# Mutating a nanobody against a Dojkabacteria protein glutaminase domain

The target was a protein glutaminase domain-containing protein from Candidatus Dojkabacteria: MPEIGAIDPSELAFTEITNVFQRYISRQGNRIDPDGIACKQHAMHLLESLEKRTNVSRFAYGKVTKANPEGDNLKHKGGGVYNFHYFVIATIGEDRYVLDPYLANRIDIPIRYETYLETAYENPEAVIFSTPQIPQNSRRTILY

The starting binder was a nanobody (VHH): EVQLVESGGGLVQAGGSLRLSCVASGIDIEDNIMAWYRQPPGNERDWVATITNEDAVLADSVKGRFTVSRDNAKNTLYLQMNSLEPEDTATYYCWDDDYQIWGQGTLVTVSS

Folding the sequences together gives this model.
Amino acid sequence: MPEIGAIDPSELAFTEITNVFQRYISRQGNRIDPDGIACKQHAMHLLESLEKRTNVSRFAYGKVTKANPEGDNLKHKGGGVYNFHYFVIATIGEDRYVLDPYLANRIDIPIRYETYLETAYENPEAVIFSTPQIPQNSRRTILY
Amino acid sequence: EVQLVESGGGLVQAGGSLRLSCVASGIDIEDNIMAWYRQPPGNERDWVATITNEDAVLADSVKGRFTVSRDNAKNTLYLQMNSLEPEDTATYYCWDDDYQIWGQGTLVTVSS
């Protein structure tokens, strides 16, 4: 079959997830809540939209929490102060990207995993990153 | 039964090294948030390090001297302590944040 131009599959995948992410932010109708209370729900809804509307890449949840449990809270540059925060991780080839709706007023594209903490937090040294495993049906139950 | 058991403590001279181990039983630590704390004699417990399945962060006082790691096949958390100083003298505890449990502790004494 003839191809329409030579498109790098990784660039196509990045464009697809970016379009879905930007559409998710735009179609919320309301700003993402400034207190971050619904961050897990937004991560779950965004991941569901990505799975339904793209053909490429793996998606997972990402979580940050306080590196020192008795230390400073996370100072998110989107305006919130949290004990923890959830978002989506997209993997394209060997590269990982963070999609964080709570940064949408500053950054509305995927952020490279390696730069996310410095990009998203005023106090990145107080933040530690993990990728929690959440079963599909437990994901819906846990959030509600 | 779920347990965390620390070992590897002892007497060491300043500038020396020790590796502490925390063996978990009854749970799988692979994806858990785990931490090391220490309690100097007569003082409050201090945070030393935290490790997740993605990252590790150490307290400023030990950065560059200590490292934290885990061996999932042995279900064991490690604290490698280099360039030890007398101020590192403490009982060291491991902590599993997911299960909210402590180990019994292992004493590290650093002599001048």

The site centred on the target's Val127 to Phe129 strand, the loop continuing through Ser130 and Thr131, and a neighbouring stretch from Thr65 to Glu70. The nanobody met it mainly through CDR2. Numbering is sequential along each chain and follows no antibody scheme. All structures and binding effects here are computed estimates that experiments would have to confirm.

## CDR2 along the target strand

The first variant, Thr52 to Lys with Asp55 to Gly, brought a steep decline in predicted affinity from the parent sequence, meaning the best design so far. Binder Thr52 had rested against target Ile128 and Ser130 and hydrogen-bonded to the Phe129 backbone, while Asp55 also leaned on Ile128. The variant could not be placed reliably. A long lysine may have fitted poorly where threonine sat, though glycine also removed a contacting side chain.

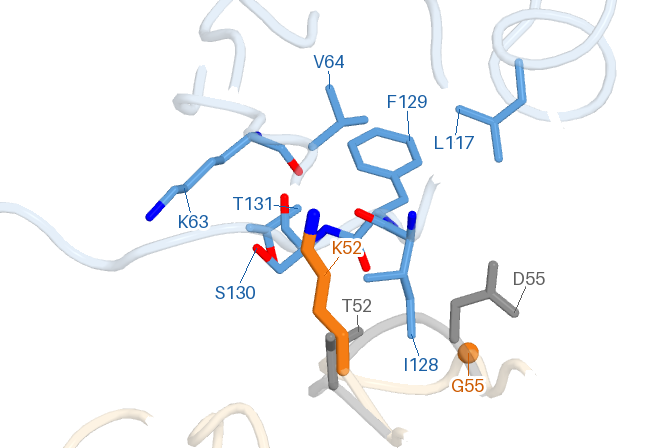
Thr52 to Lys and Asp55 to Gly are laid onto the earlier pose, with old side chains gray, new ones orange, and target residues, including Ile128, Phe129 and Ser130, blue. Throughout, dashed lines are the polar contacts of just the one model drawn; a bond that most other predictions lack is treated as absent in the text.

Thr52 to Gln with Asp55 to Ile appeared to compromise predicted binding severely. Again no trustworthy pose emerged. Both replacements at 52 were longer than threonine, suggesting limited room against the strand, but neither was tested apart from a mutation at 55.

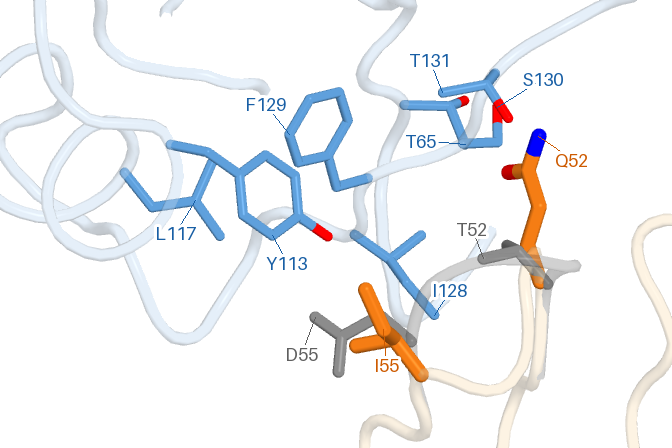
Thr52 to Gln and Asp55 to Ile are overlaid on the earlier pose beside target Ile128, Phe129 and Ser130.

Judged against the parent sequence, Thr50 to His gave greatly diminished binding in the model. The threonine had hydrogen-bonded to the backbone of target Ala67 and touched Ile128, bridging both halves of the site. Histidine left the pose uncertain, plausibly because its ring was too bulky for that junction.

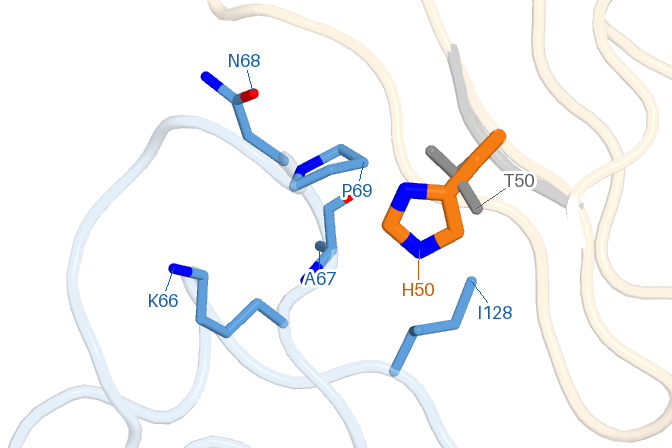
Thr50 to His is laid onto the earlier pose near target Ala67, Asn68 and Ile128.

## The periphery and the Pro69 loop

Ala56 to Thr with Gln100 to Lys was predicted to bind more tightly, and both mutations were carried forward. Binder residue 56 only grazed target Ile128 before and after, and residue 100, in CDR3, had no lasting contact in either form. Elsewhere, binder Thr50 lost its Ile128 contact and Asn53 lost its hydrogen bonds to target Thr131. The contacts did not explain this gain.

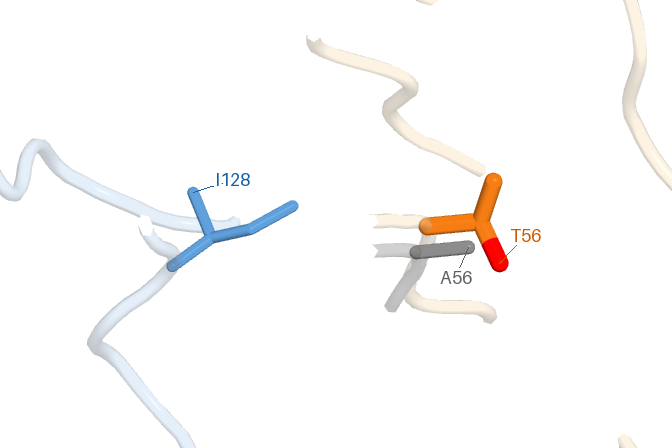
Ala56 to Thr is shown beside target Ile128.

For Ala35 to Trp with Asp98 to Thr, computed affinity fell far below that of the new parent sequence. Ala35, in CDR1, had sat against target Pro69, whereas Asp98, in CDR3, only brushed Gln133. No dependable pose remained, so crowding by the much larger tryptophan was only an inference.

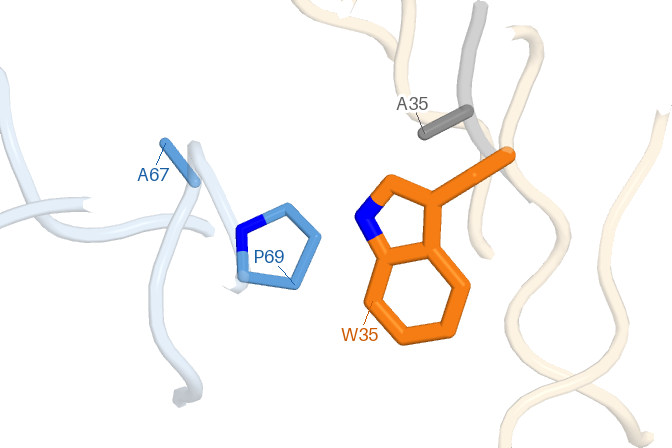
Ala35 to Trp is shown with target Ala67 and Pro69.

Pairing Ala35 to Trp with Asp98 to Gln also appeared to damage modelled binding badly. The nanobody again had no convincing placement. The shared tryptophan beside target Pro69 was the likelier culprit, although both variants also removed the binder's negative charge at 98.

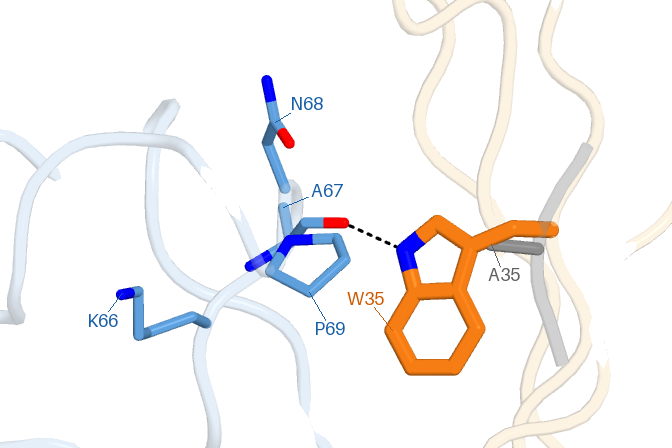
Ala35 to Trp is shown against target Lys66 through Pro69.

## The CDR2 tip at Phe129 and Ser130

Compared with the parent sequence, Ile33 to Val with Glu54 to Ile improved predicted binding, and both were kept. In CDR1, the smaller valine only skimmed target Thr65 and Ser130, where isoleucine had packed. Binder Glu54 had begun with a salt bridge to target Arg96 and hydrogen bonds to Tyr113 and Thr131, but in the parent sequence it merely lay against Phe129 and Ser130. Isoleucine kept that packing, perhaps without the cost of partly burying an unpaired charge. Neither mutation could be credited alone.

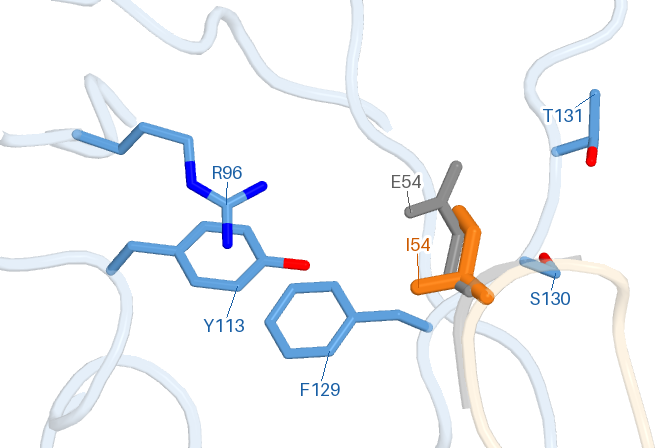
Glu54 to Ile is shown among target Arg96, Tyr113, Phe129 and Ser130.

Ile54 to Val was predicted to be about on par with the parent sequence, so isoleucine stayed. Valine made the same contacts with target Phe129 and Ser130, suggesting that isoleucine's extra carbon added little.

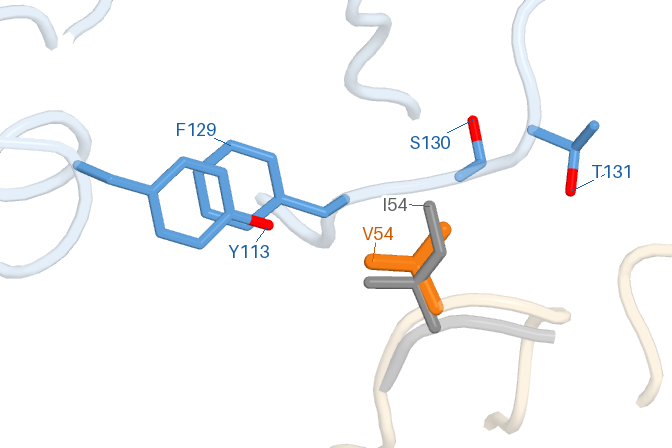
Ile54 to Val is shown next to target Phe129 and Ser130.

Ile54 to Glu with Asp55 to Glu brought a decline in computed affinity. Glu54 still touched target Phe129 and Ser130. Glu55 kept the Ile128 contact and added packing on Phe129 and a hydrogen bond to its backbone, while binder Asp31 lost its packing on target Thr131. Restoring a charge at 54 may have outweighed the new contacts.

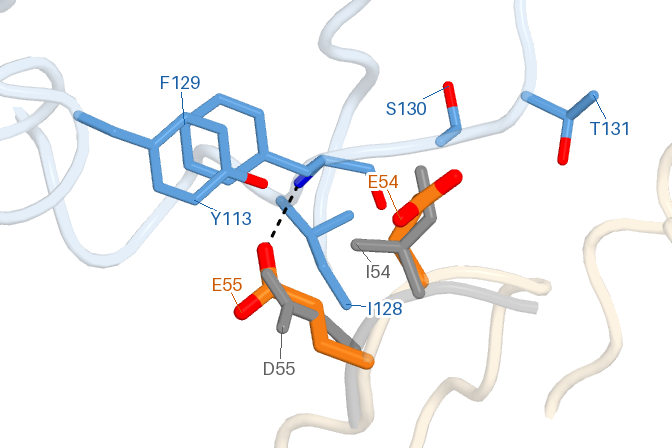
Ile54 to Glu and Asp55 to Glu are shown along target Ile128 through Thr131.

In the calculations, Asn53 to Tyr with Ile54 to Asp appeared to weaken binding drastically. Asn53 had only brushed target Thr131, while Ile54 had covered Phe129 and Ser130. With no reliable pose for the variant, the bulky ring, the carboxylate near phenylalanine, or both could have been responsible.

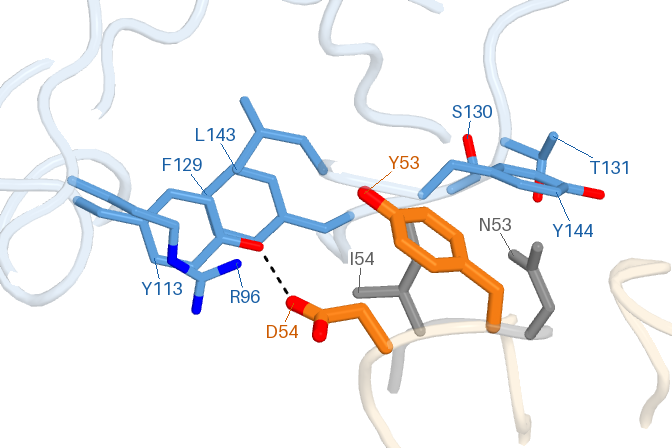
Asn53 to Tyr and Ile54 to Asp are shown near target Phe129, Thr131, Leu143 and Tyr144.

## The flanks of the site

Against the parent sequence, Val57 to Lys conferred better predicted binding and was carried forward. This CDR2 lysine preserved valine's contacts with target Ala67 and Ile128 and added hydrogen bonds to the backbones of Pro124 and Val127. Lysine probably suited the spot because its hydrocarbon stem could pack while its amine reached carbonyl oxygens.

Nearby, binder Thr50 gained packing on Ala67, Asp55 gained a hydrogen bond to the Phe129 backbone, and framework Lys63 formed a salt bridge with target Glu125. Binder Thr52 gave up its packing on Phe129.

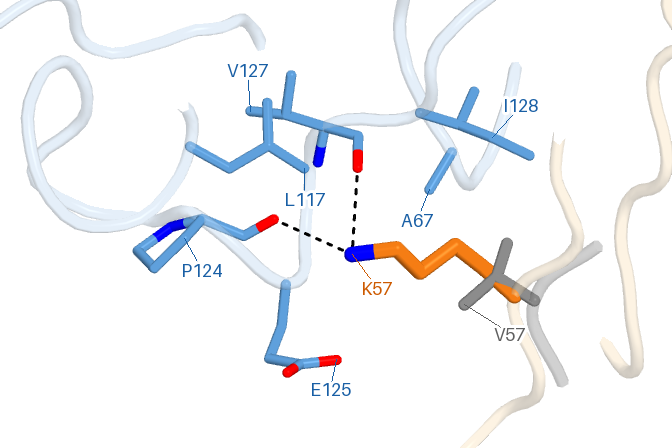
Val57 to Lys is shown with target Ala67, Pro124, Glu125, Val127 and Ile128.

Asp31 to Ser with Asp97 to Lys was expected to bind more loosely than the parent sequence. In CDR1, serine lost the faint contact that Asp31 had with target Thr131. In CDR3, residue 97 lay against target Pro69 with either charge. These small contact changes left the decline largely unexplained.

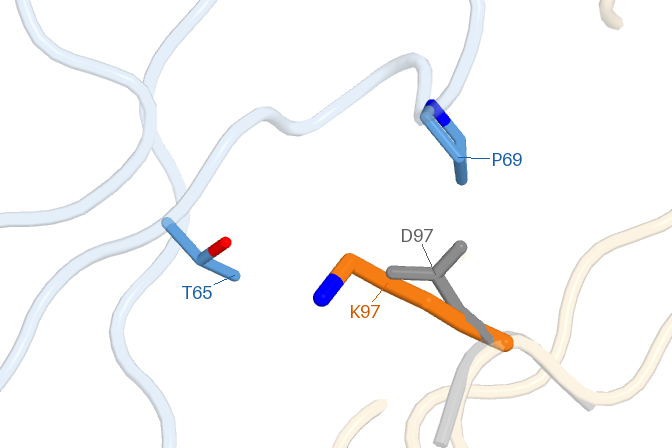
Asp97 to Lys is shown near target Thr65 and Pro69.

## CDR2 around Ile128

For Thr52 to Gln with Asn53 to Leu, predicted affinity dropped sharply. Thr52 had still held target Ile128, Ser130 and the Phe129 backbone, whereas Asn53 hardly reached Thr131. Like the earlier variants at 52, this one had no credible pose. Asp55 was intact this time, which strengthened the case for threonine without isolating it.

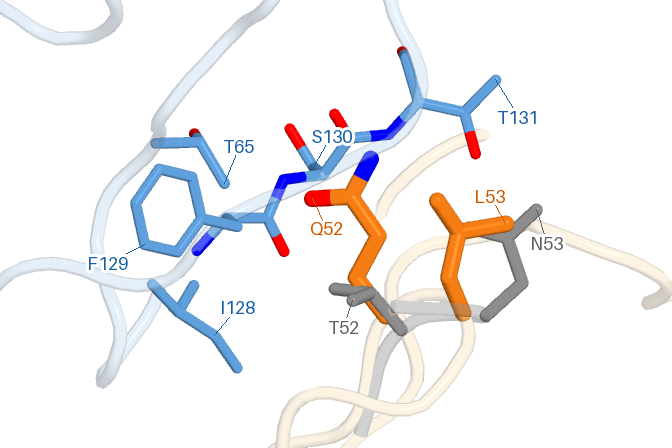
Thr52 to Gln and Asn53 to Leu are superimposed on the earlier pose by target Ile128 through Thr131.

Asp55 to Glu alone appeared roughly neutral for modelled binding and was not adopted. Both acids touched target Ile128 and Phe129 and hydrogen-bonded to the Phe129 backbone, and binder Thr52 regained packing on Phe129. This tolerance pointed to Ile54 to Glu as the liability in the earlier double glutamate variant, although the parent sequence had since changed.

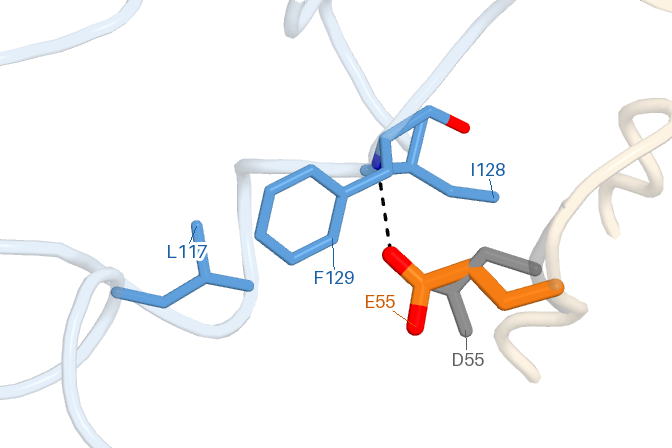
Asp55 to Glu is shown beside target Leu117, Ile128 and Phe129.

Judged against the parent sequence, reverting Ile54 to Glu and Lys57 to Val diminished predicted binding. Both positions kept their packing partners, but valine could not hydrogen-bond to target Pro124 and Val127. Binder Thr50 also lost packing on Ala67 and Ile128, and Asp55 lost its bond to the Phe129 backbone, although Thr52 gained packing there. The result fitted the earlier trends at both positions without separating them.

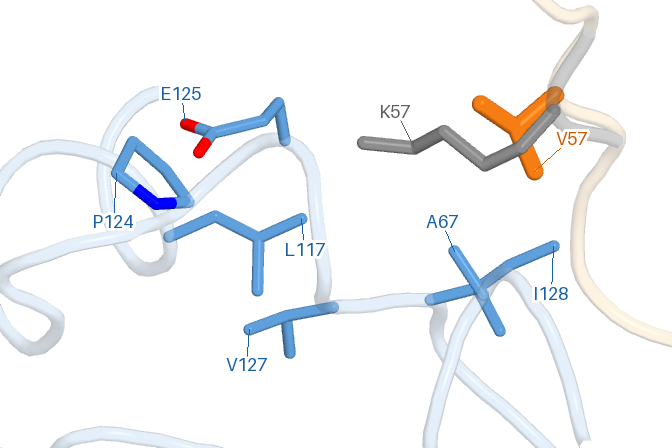
Lys57 to Val is shown with target Ala67, Pro124, Val127 and Ile128.

## The whole interface

The best design came from the Val57 to Lys variant and also carried Ile33 to Val, Glu54 to Ile, Ala56 to Thr and Gln100 to Lys. It had a confidently modelled interface and was predicted to bind far better than the starting nanobody.

Its sequence was: EVQLVESGGGLVQAGGSLRLSCVASGIDIEDNVMAWYRQPPGNERDWVATITNIDTKLADSVKGRFTVSRDNAKNTLYLQMNSLEPEDTATYYCWDDDYKIWGQGTLVTVSS

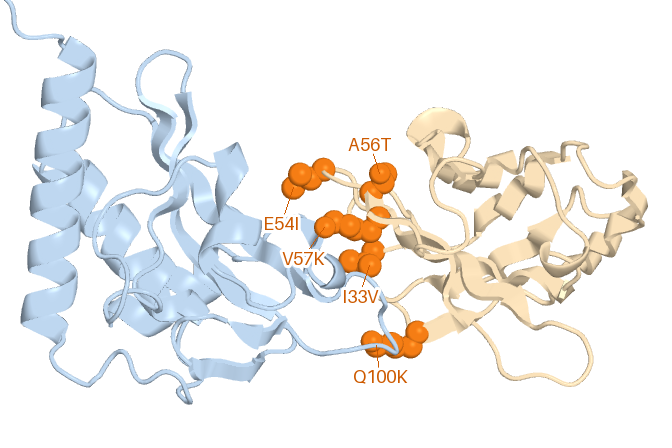
The whole final complex is shown with the target pale blue, the binder pale orange, and side chains that differ from the start as orange spheres.

The predictions favored a CDR2 that packed around target Ile128 and Phe129 while hydrogen-bonding to exposed backbone. That meant small threonines at binder positions 50 and 52, isoleucine or valine at 54, either acid at 55, and lysine at 57, the only gain traced to a single mutation.

Around that core, binder Ala35, Trp95 and Asp97 met target Pro69, and Trp47 covered Ala67 and Asn68. Binder Tyr37 hydrogen-bonded to target Asn68 and the Glu70 backbone, while binder Arg45 and Lys63 paired with Glu70 and Glu125, respectively. Of these supporting positions, only 35 and 97 were varied.

The predictions argued against histidine at 50 and, less directly because the mutations came in pairs, against longer side chains at 52, tryptophan at 35 and an acid at 54. Overall, they favored compact residues where the surfaces already met closely, and a long hydrogen-bond donor where target backbone lay within reach.